User: The target is a WxL domain-containing protein from Bacilli.

Target sequence: MKKIILSAMLCGGMLLGVANSGVAHAADKLTGNTTATATVTKGDVTLDIDSAINFDPQPLSGDVNFGSQDVNYKVTDYSGDTKGYQLSAKLGDTDATRTVKIGDATLSDAAAVVASKDSNIVGENADKLSVSLEYNGIKEVKDYSTAIQWNLTKTQTEQITE

Starting minibinder: SKKYKYPLSKQIKAEKKADEFKKEKGLVAVPPPFLYYDDDNLVLEAIFIDKDGDVTKYVYEKVDGKVKPKDDYSDDPDDFADAAKEILGDN

In silico complex, binder last:
């Protein structure tokens, strides 16, 4: 029975004096309140990204351009921070004959930012990237492959303590 | 296609562990650590630069529940903060 204070503050002083003389027993049971409290805590931010892309076969020549393929990704954000995120990529190996590009970034074994958002929505943020592949000065008929390794970051300064 | 789930909490933990290691060892730079999946194995990569400009790269992976250095990239006498606290709290 602790919400009488709010009602009393809103009713004005003169009427409150009369209300305080209320019935000793029945008036005490005519009203009541309960405070319910609940807490929402921060969720996580996750990245879902295509595990493979496949380029169409090309015949051997000195320089082979495989063109571009889309990589689909989704950032699911329940952190409570909608100030955006960064997606970085690097290659799993080095090969001087290979060129992999995403937008203006030429990928290497060093990480490069390939997507940067200055805002996002709570929940799912879907997008895609165009990955281009070219080989120069190759001589073998074989399957060529490379790994693209992805990292998601936010500019949020708050630390997760677990 | 497959999808990989990266919880950002692990990336933030990795950045914190690398910053703590930088301070402990008196290093001059620590680029953000790079957390990624190699197949289904979580990999933590961190690069440190000391005051002489020497670069050291630590690479640890979790394979079958066990954390180990990847042969080509880690040279661990002090095991980068207990292999970034056993790759970031047991995944």
């Amino acid at each position: 029975m602790k919400k009488i204070i709010l009602s009393a503050m809103l009713c004005g002083g003169m009427l409150l004096g009369v209300a305080n003389s209320g019935v000793a027993h029945a008036a005490d049971k005519l009203t009541g309140n309960t405070t319910a409290t609940a807490t929402v805590t921060k969720g996580d931010v996750t990245l879902d990204i295509d595990s493979a892309i496949n380029f169409d076969p090309q015949p051997l020549s000195g320089d082979v351009n495989f063109g571009s393929q889309d990589v689909n990704y989704k950032v699911t954000d329940y952190s409570g921070d909608t100030k955006g995120y960064q997606l970085s990529a690097k290659l799993g190996d080095t090969d001087a004959t290979r060129t992999v590009k995403i937008g203006d970034a030429t990928l290497s074994d060093a990480a490069a930012v390939v997507a940067s958002k200055d805002s996002n929505i709570v929940g799912e943020n879907a997008d895609k990237l165009s990955v281009s592949l070219e080989y120069n000065g190759i001589k073998e008929v074989k399957d060529y492959s490379t790994a693209i390794q992805w990292n998601l970051t936010k500019t949020q300064t708050e630390q997760i303590t677990e | 296609s497959k999808k990989y789930k990266y919880p950002l909490s692990k990336q933030i933990k990795a950045e914190k562990k690398a910053d703590e290691f930088k301070k402990e060892k008196g290093l001059v730079a620590v680029p953000p650590p790079f957390l990624y999946y190699d197949d289904d194995n979580l990999v933590l990569e961190a690069i440190f630069i000391d005051k002489d400009g020497d670069v050291t790269k630590y690479v640890y992976e979790k394979v079958d529940g066990k954390v180990k250095p990847k042969d080509d990239y880690s040279d661990d006498p002090d095991d980068f903060a207990d292999a970034a606290k056993e790759i970031l709290g047991d995944n």

Expert: All structures and effects on binding here are computed predictions, not measurements.

User: Binder Ser1 grazes target Asp50 and Ser51, Lys2 hydrogen-bonds to target Ser51, and Tyr6 pairs backbones with target Leu47. Tell me if S1H+K2Y+Y6H compromises binding.

Expert: Yes, predicted binding is compromised, and the start remains the reference. No reliable pose emerges. Polar histidine may suit Leu47 poorly, but the three mutations cannot be separated.

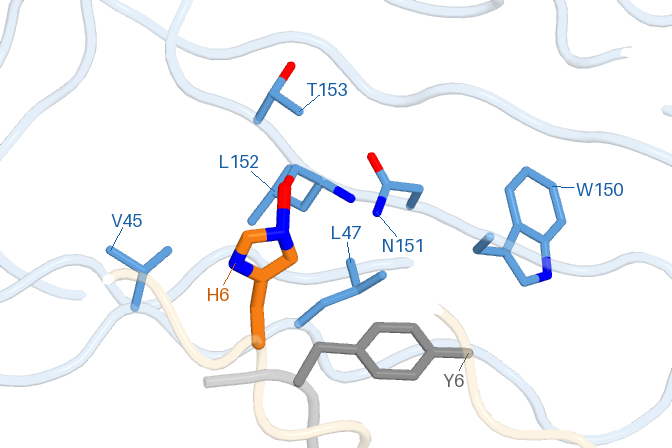
Y6H near target Leu47 and Trp150, with the old side chain gray, the new one orange and target residues blue. Only one of the repeated predictions is pictured each time, with dashes for its possible hydrogen bonds; the text goes by what most predictions agree on, which may be fewer bonds.

User: Binder Lys3, Tyr4 and Tyr36 rest against target Asp48, Ser51 and Gln149, respectively. Does K3F+Y4P+Y36R weaken or strengthen the grip?

Expert: It weakens the predicted grip, leaving the placement uncertain. Proline lacks a backbone NH and could disrupt the binder's first strand, while phenylalanine removes a positive charge beside Asp48.

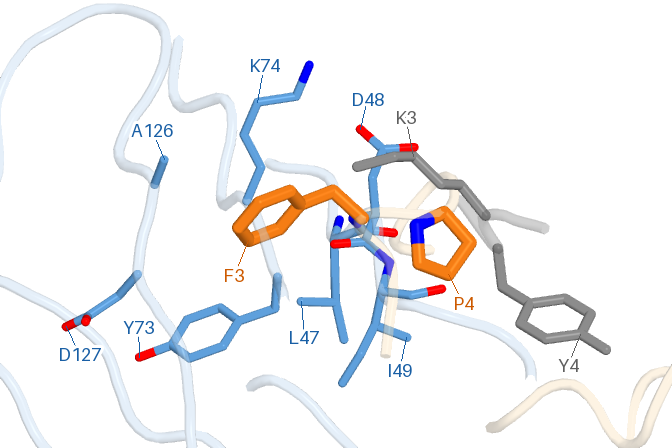
K3F+Y4P overlaid on the reference pose, near target Asp48 and Ile49.

User: In that strand, Tyr6 lies against target Leu47, and Pro7 only brushes target Asp44, Val45 and Thr46. Is Y6L+P7S an upgrade?

Expert: Yes, a large predicted upgrade, and it becomes the reference. Leu6 keeps the Leu47 contacts and also reaches target Trp150, Asn151 and Leu152. Ser7 hydrogen-bonds to Asp44, and binder Lys5 gains a salt bridge with target Asp48. Leucine probably fits this largely hydrophobic patch better, while serine supplies a donor that proline lacks. Either or both could be responsible.

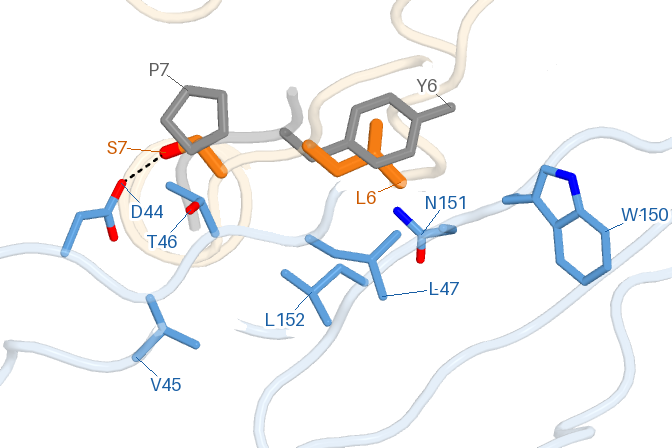
Y6L+P7S among target Asp44, Leu47, Trp150 and Leu152.

User: Ser9, in the binder's first helix, hydrogen-bonds to target Asp44. Phe34, in its second strand, covers target Ser88, Lys90, Ala111 and Gln149 through Asn151. Does S9R+F34K gain or lose affinity?

Expert: It loses a great deal of predicted affinity and has no dependable pose. Lysine likely substitutes poorly for a broad ring, especially beside positive Lys90, and arginine may not reproduce serine's short hydrogen bond.

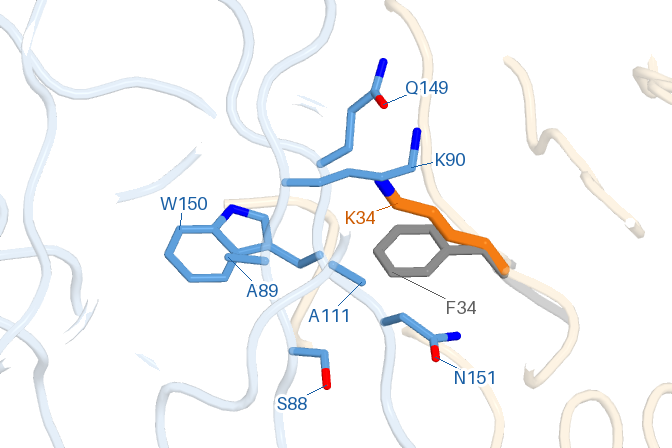
F34K overlaid on the reference pose, near target Lys90 and Trp150.

User: Binder Gln11 and the Leu35 backbone hydrogen-bond to target Asn151, while Asp38 skims target Gln149. Classify Q11N+L35Q+D38E: enhancing, neutral or detrimental?

Expert: Strongly detrimental in the prediction, with no settled pose. The shorter Asn11 might fall short of Asn151, and polar Gln35 might unsettle the strand.

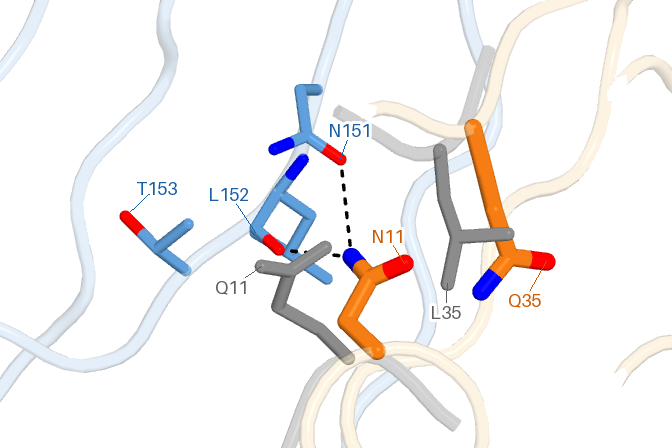
Q11N+L35Q beside target Asn151 and Thr153.

User: Binder Tyr4 pairs backbones with target Ile49 and touches target Ser51. Pro33 grazes target Asn151, and Tyr36 meets target Gln149. Does Y4H+P33G+Y36F compromise binding?

Expert: Yes, predicted binding is badly compromised, and the binder cannot be placed reliably. Glycine may loosen the loop leading into Phe34, though both tyrosine replacements are also suspects.

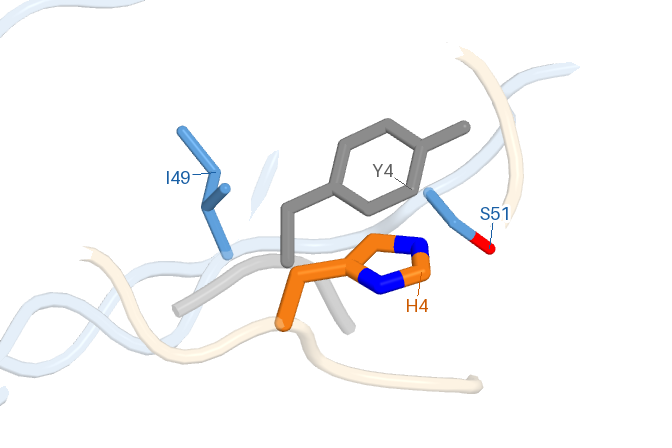
Y4H beside target Ile49 and Ser51.

User: Binder Tyr4 and Leu35 make backbone hydrogen bonds to target Ile49 and Asn151, respectively. Does Y4M+L35F weaken or strengthen the grip?

Expert: The modelled grip is much weaker, with no trustworthy pose. Both new residues could still make backbone bonds, so side-chain shape presumably matters too.

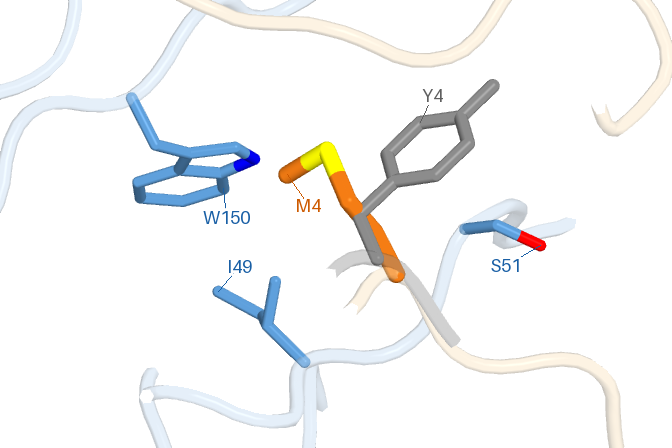
Y4M near target Ile49, Ser51 and Trp150.

User: Binder Tyr4 touches target Ser51, Phe34 lies across target Lys90 and Trp150, and third-strand Glu45 forms a salt bridge with Lys90. Is Y4N+F34Y+E45Q an upgrade?

Expert: No, a large predicted downgrade, without a clear pose. Neutral glutamine cannot keep the salt bridge, and the added hydroxyl at 34 may be hard to accommodate. Neither is tested alone.

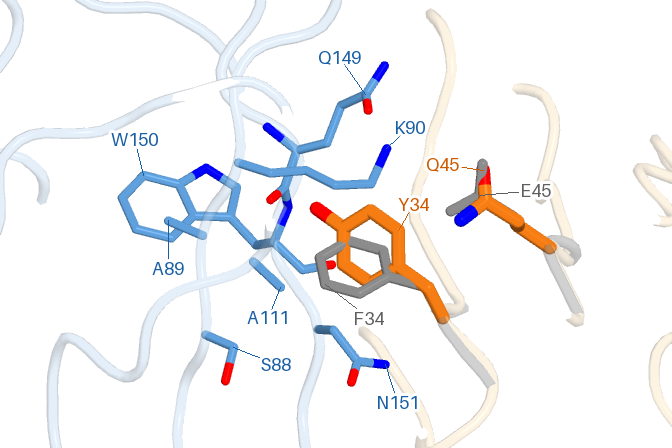
F34Y+E45Q overlaid on the reference pose, near target Lys90 and Trp150.

User: Binder Glu15 brushes target Thr153, Tyr36 rests on target Gln149, and Glu45 pairs with target Lys90. Does E15L+Y36R+E45A gain or lose affinity?

Expert: Predicted affinity drops sharply, and the placement is unresolved. Removing an acid and adding arginine plausibly makes this face less welcoming to Lys90.

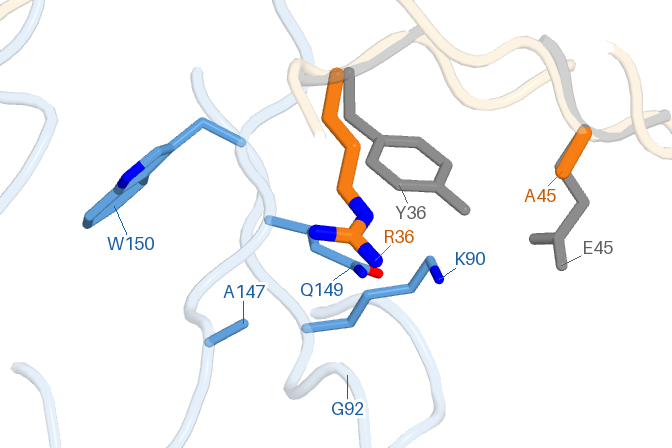
Y36R+E45A overlaid on the reference pose, near target Lys90 and Gln149.

User: Binder Tyr4 meets target Ser51, while Leu6 and Phe34 both contact target Trp150 and Asn151. Is Y4F+L6M+F34M enhancing, neutral or detrimental?

Expert: It is predicted to be highly detrimental, and no convincing pose forms. All three replacements are hydrophobic, which suggests that greasiness alone is insufficient. Flexible methionines may fit less snugly than leucine and phenylalanine.

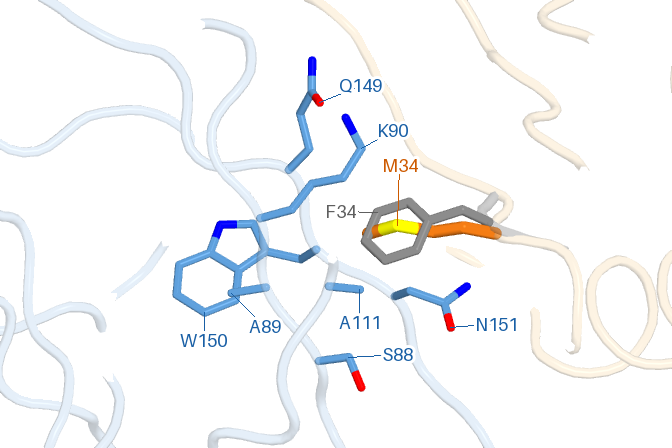
F34M near target Lys90, Ala111 and Trp150.

User: Binder Lys3 forms a salt bridge with target Asp50, Pro33 skims target Asn151, and Phe34 spans target Ser88 to Trp150. Tell me if K3M+P33T+F34W compromises binding.

Expert: Yes, predicted binding suffers. Met3 reaches target Asn72 but gives up the salt bridge, Thr33 still only skims Asn151, and Trp34 loses Ser88. Binder Leu6 and Leu8 both lose target Leu152, and Leu6 also loses Asn151. The missing charge and a bulkier ring displacing those leucines are plausible causes.

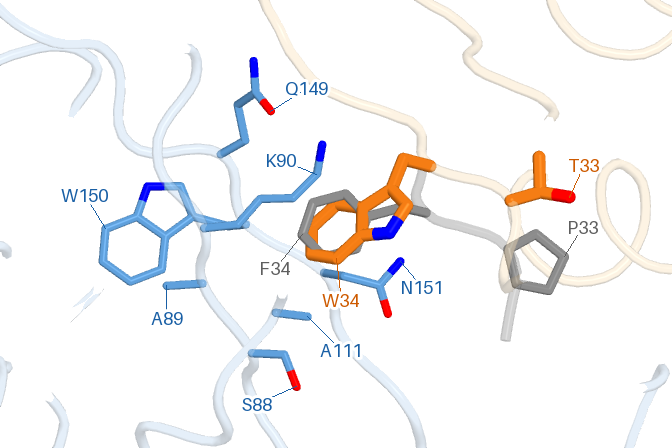
P33T+F34W near target Ser88, Lys90 and Asn151.

User: Binder Ser1 grazes target Asp50, Lys3 pairs with that acid, and helical Leu8 nestles against target Val45, Leu152, Thr153 and Lys154. Does S1H+K3R+L8V weaken or strengthen the grip?

Expert: It greatly weakens the predicted grip. His1 makes only glancing contact, and Arg3 preserves the salt bridge. Val8 keeps the backbone bond to Val45 but loses Thr153, while binder Leu6 loses Leu152. Valine may underfill the site, although these modest changes hardly explain so large a drop.

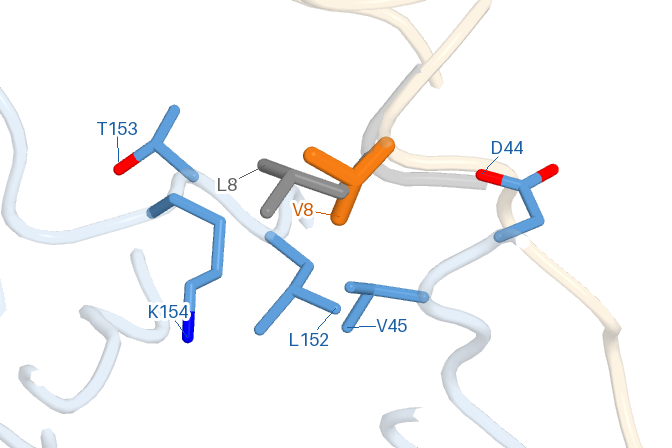
L8V among target Val45, Leu152, Thr153 and Lys154.

User: Binder Leu6 contacts target Leu47 and Trp150 through Leu152, while Pro33 brushes target Asn151. Is L6V+P33T an upgrade?

Expert: No, a steep predicted downgrade, with the pose in doubt. The earlier variant containing P33T still docks, so suspicion falls on valine, perhaps too short to bridge Leu47 and Trp150.

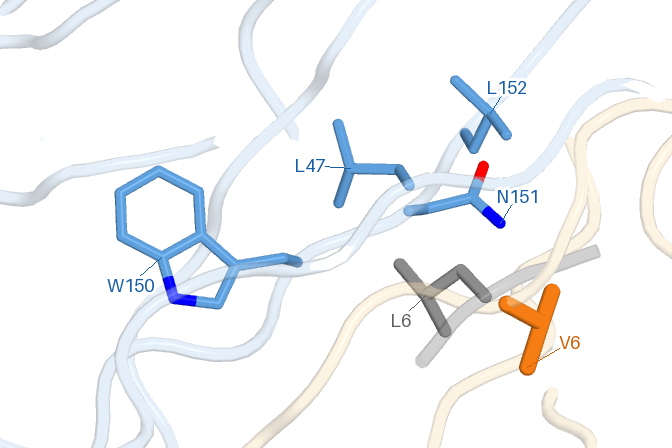
L6V overlaid on the reference pose, near target Leu47 and Trp150.

User: Binder Lys5 forms a salt bridge with target Asp48, Leu6 pairs backbones with target Leu47, and second-helix Ala81 has no lasting target contact. Does K5R+L6P+A81K gain or lose affinity?

Expert: It loses heavily in predicted affinity and yields no reliable pose. Arginine retains the charge, so proline is the likeliest cause, removing both leucine's reach and a backbone NH used in strand pairing.

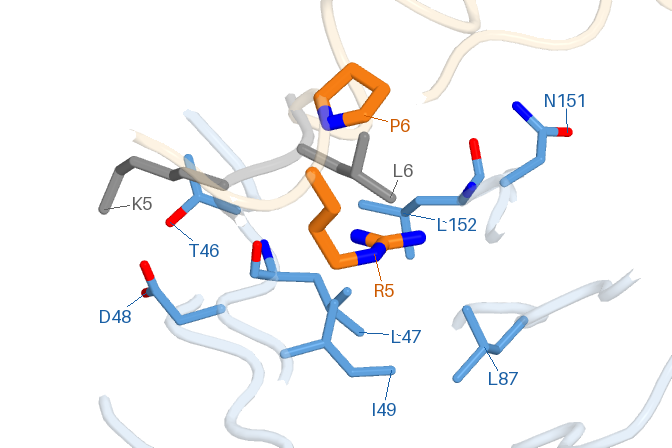
K5R+L6P overlaid on the reference pose, near target Leu47 and Asp48.

User: Binder Tyr4 lies along target Ile49 and Ser51, and Phe34 covers the target patch around Trp150. Classify Y4H+F34W: enhancing, neutral or detrimental?

Expert: Severely detrimental, as computed. Both new rings keep the old contacts, and binder Ser1 and Lys3 add hydrogen bonds to target Asp50 and Asn72. However, Leu6 loses target Asn151, and both Leu6 and Leu8 lose target Leu152. The same losses occur in the other F34W variant, suggesting that tryptophan disturbs neighboring packing.

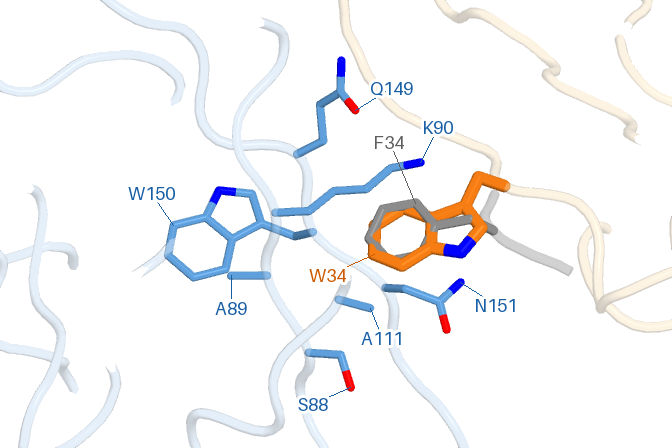
F34W near target Lys90, Trp150 and Asn151.

User: Binder Tyr36 rests on target Gln149. Asp54, in the fourth strand, and Ile87, in the second helix, make no sustained target contact. Does Y36T+D54K+I87V compromise binding?

Expert: It doesn't; it strengthens predicted binding and becomes the reference. Thr36 keeps Gln149 and adds a hydrogen bond to the backbone of target Trp150, while Lys54 and Val87 remain off the interface. Threonine suits strands and holds its hydroxyl near the backbone, which may explain the gain, though it is not tested alone. The gain comes despite binder Leu6 losing target Leu152 and binder Lys57 approaching the like-charged target Lys90.

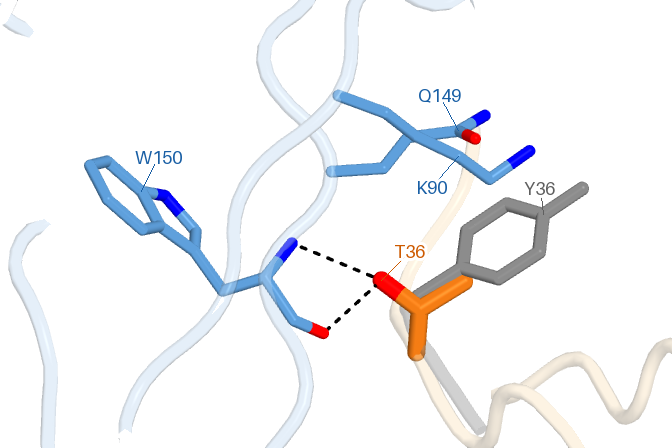
Y36T near target Lys90, Gln149 and Trp150.

User: Binder Tyr4 pairs with target Ile49 and touches target Ser51. Lys10 in the first helix and the binder's own Ile49 in the third strand have no persistent target contact. Does Y4R+K10P+I49K weaken or strengthen the grip?

Expert: The expected grip is far weaker. Arg4 keeps the backbone bond but loses Ser51, and binder Leu6 loses target Asn151. Pro10 stays off the target, while Lys49 touches target Ile160. A helix proline and a charge replacing a hydrophobic strand residue could also strain the binder's fold.

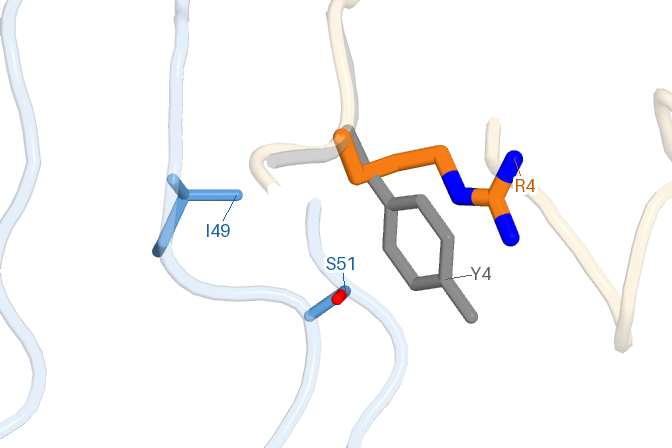
Y4R beside target Ile49 and Ser51.

User: Binder Tyr4 has those same contacts with target Ile49 and Ser51, and first-helix Lys16 has no regular target partner. Is Y4R+K16E an upgrade?

Expert: No, a predicted downgrade. Glu16 remains off the target. Arg4 touches Ser51 but loses the backbone bond to Ile49, and binder Lys2 loses its hydrogen bonds and packing with Ser51. Both Y4R variants shed contacts here, so tyrosine may help seat this end of the strand.

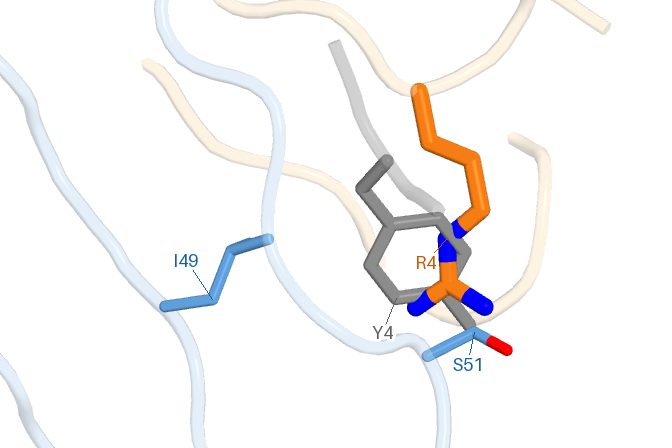
Y4R near target Ile49 and Ser51.

User: Which design is best overall, and what does this target want from a binder?

Expert: The best carries Y6L+P7S and Y36T+D54K+I87V. It is predicted to bind far better than the start, with a confidently modelled interface.

Final sequence: SKKYKLSLSKQIKAEKKADEFKKEKGLVAVPPPFLTYDDDNLVLEAIFIDKDGKVTKYVYEKVDGKVKPKDDYSDDPDDFADAAKEVLGDN

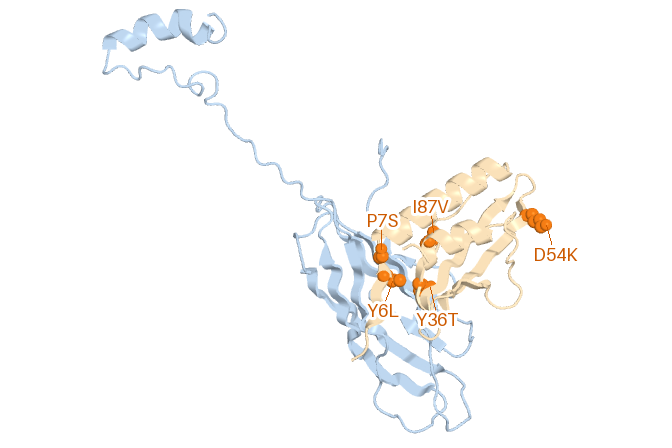
The whole final complex, with the target pale blue, the binder pale orange and side chains that differ from the start as orange spheres.

The predictions favor backbone pairing from binder positions 2, 4, 6 and 8 to target Ser51, Ile49, Leu47 and Val45. Along this stretch they favor tyrosine at 4, leucines at 6 and 8 for hydrophobic packing, positive residues at 3 and 5 facing target Asp50 and Asp48, and small hydroxyl side chains at 7 and 9 for target Asp44.

On the neighboring surface, they favor binder Phe34 over the target's Trp150 patch, Gln11 and the Leu35 backbone bonding to target Asn151, Thr36 bonding to the Trp150 backbone, and Glu45 opposite target Lys90.

Since mutations always come in groups, these individual preferences are inferences. The predictions argue against proline at binder positions 4, 6 or 10, shortening either leucine at 6 or 8, replacing Phe34 even with another aromatic, and removing the charges that pair with target Asp50 and Lys90.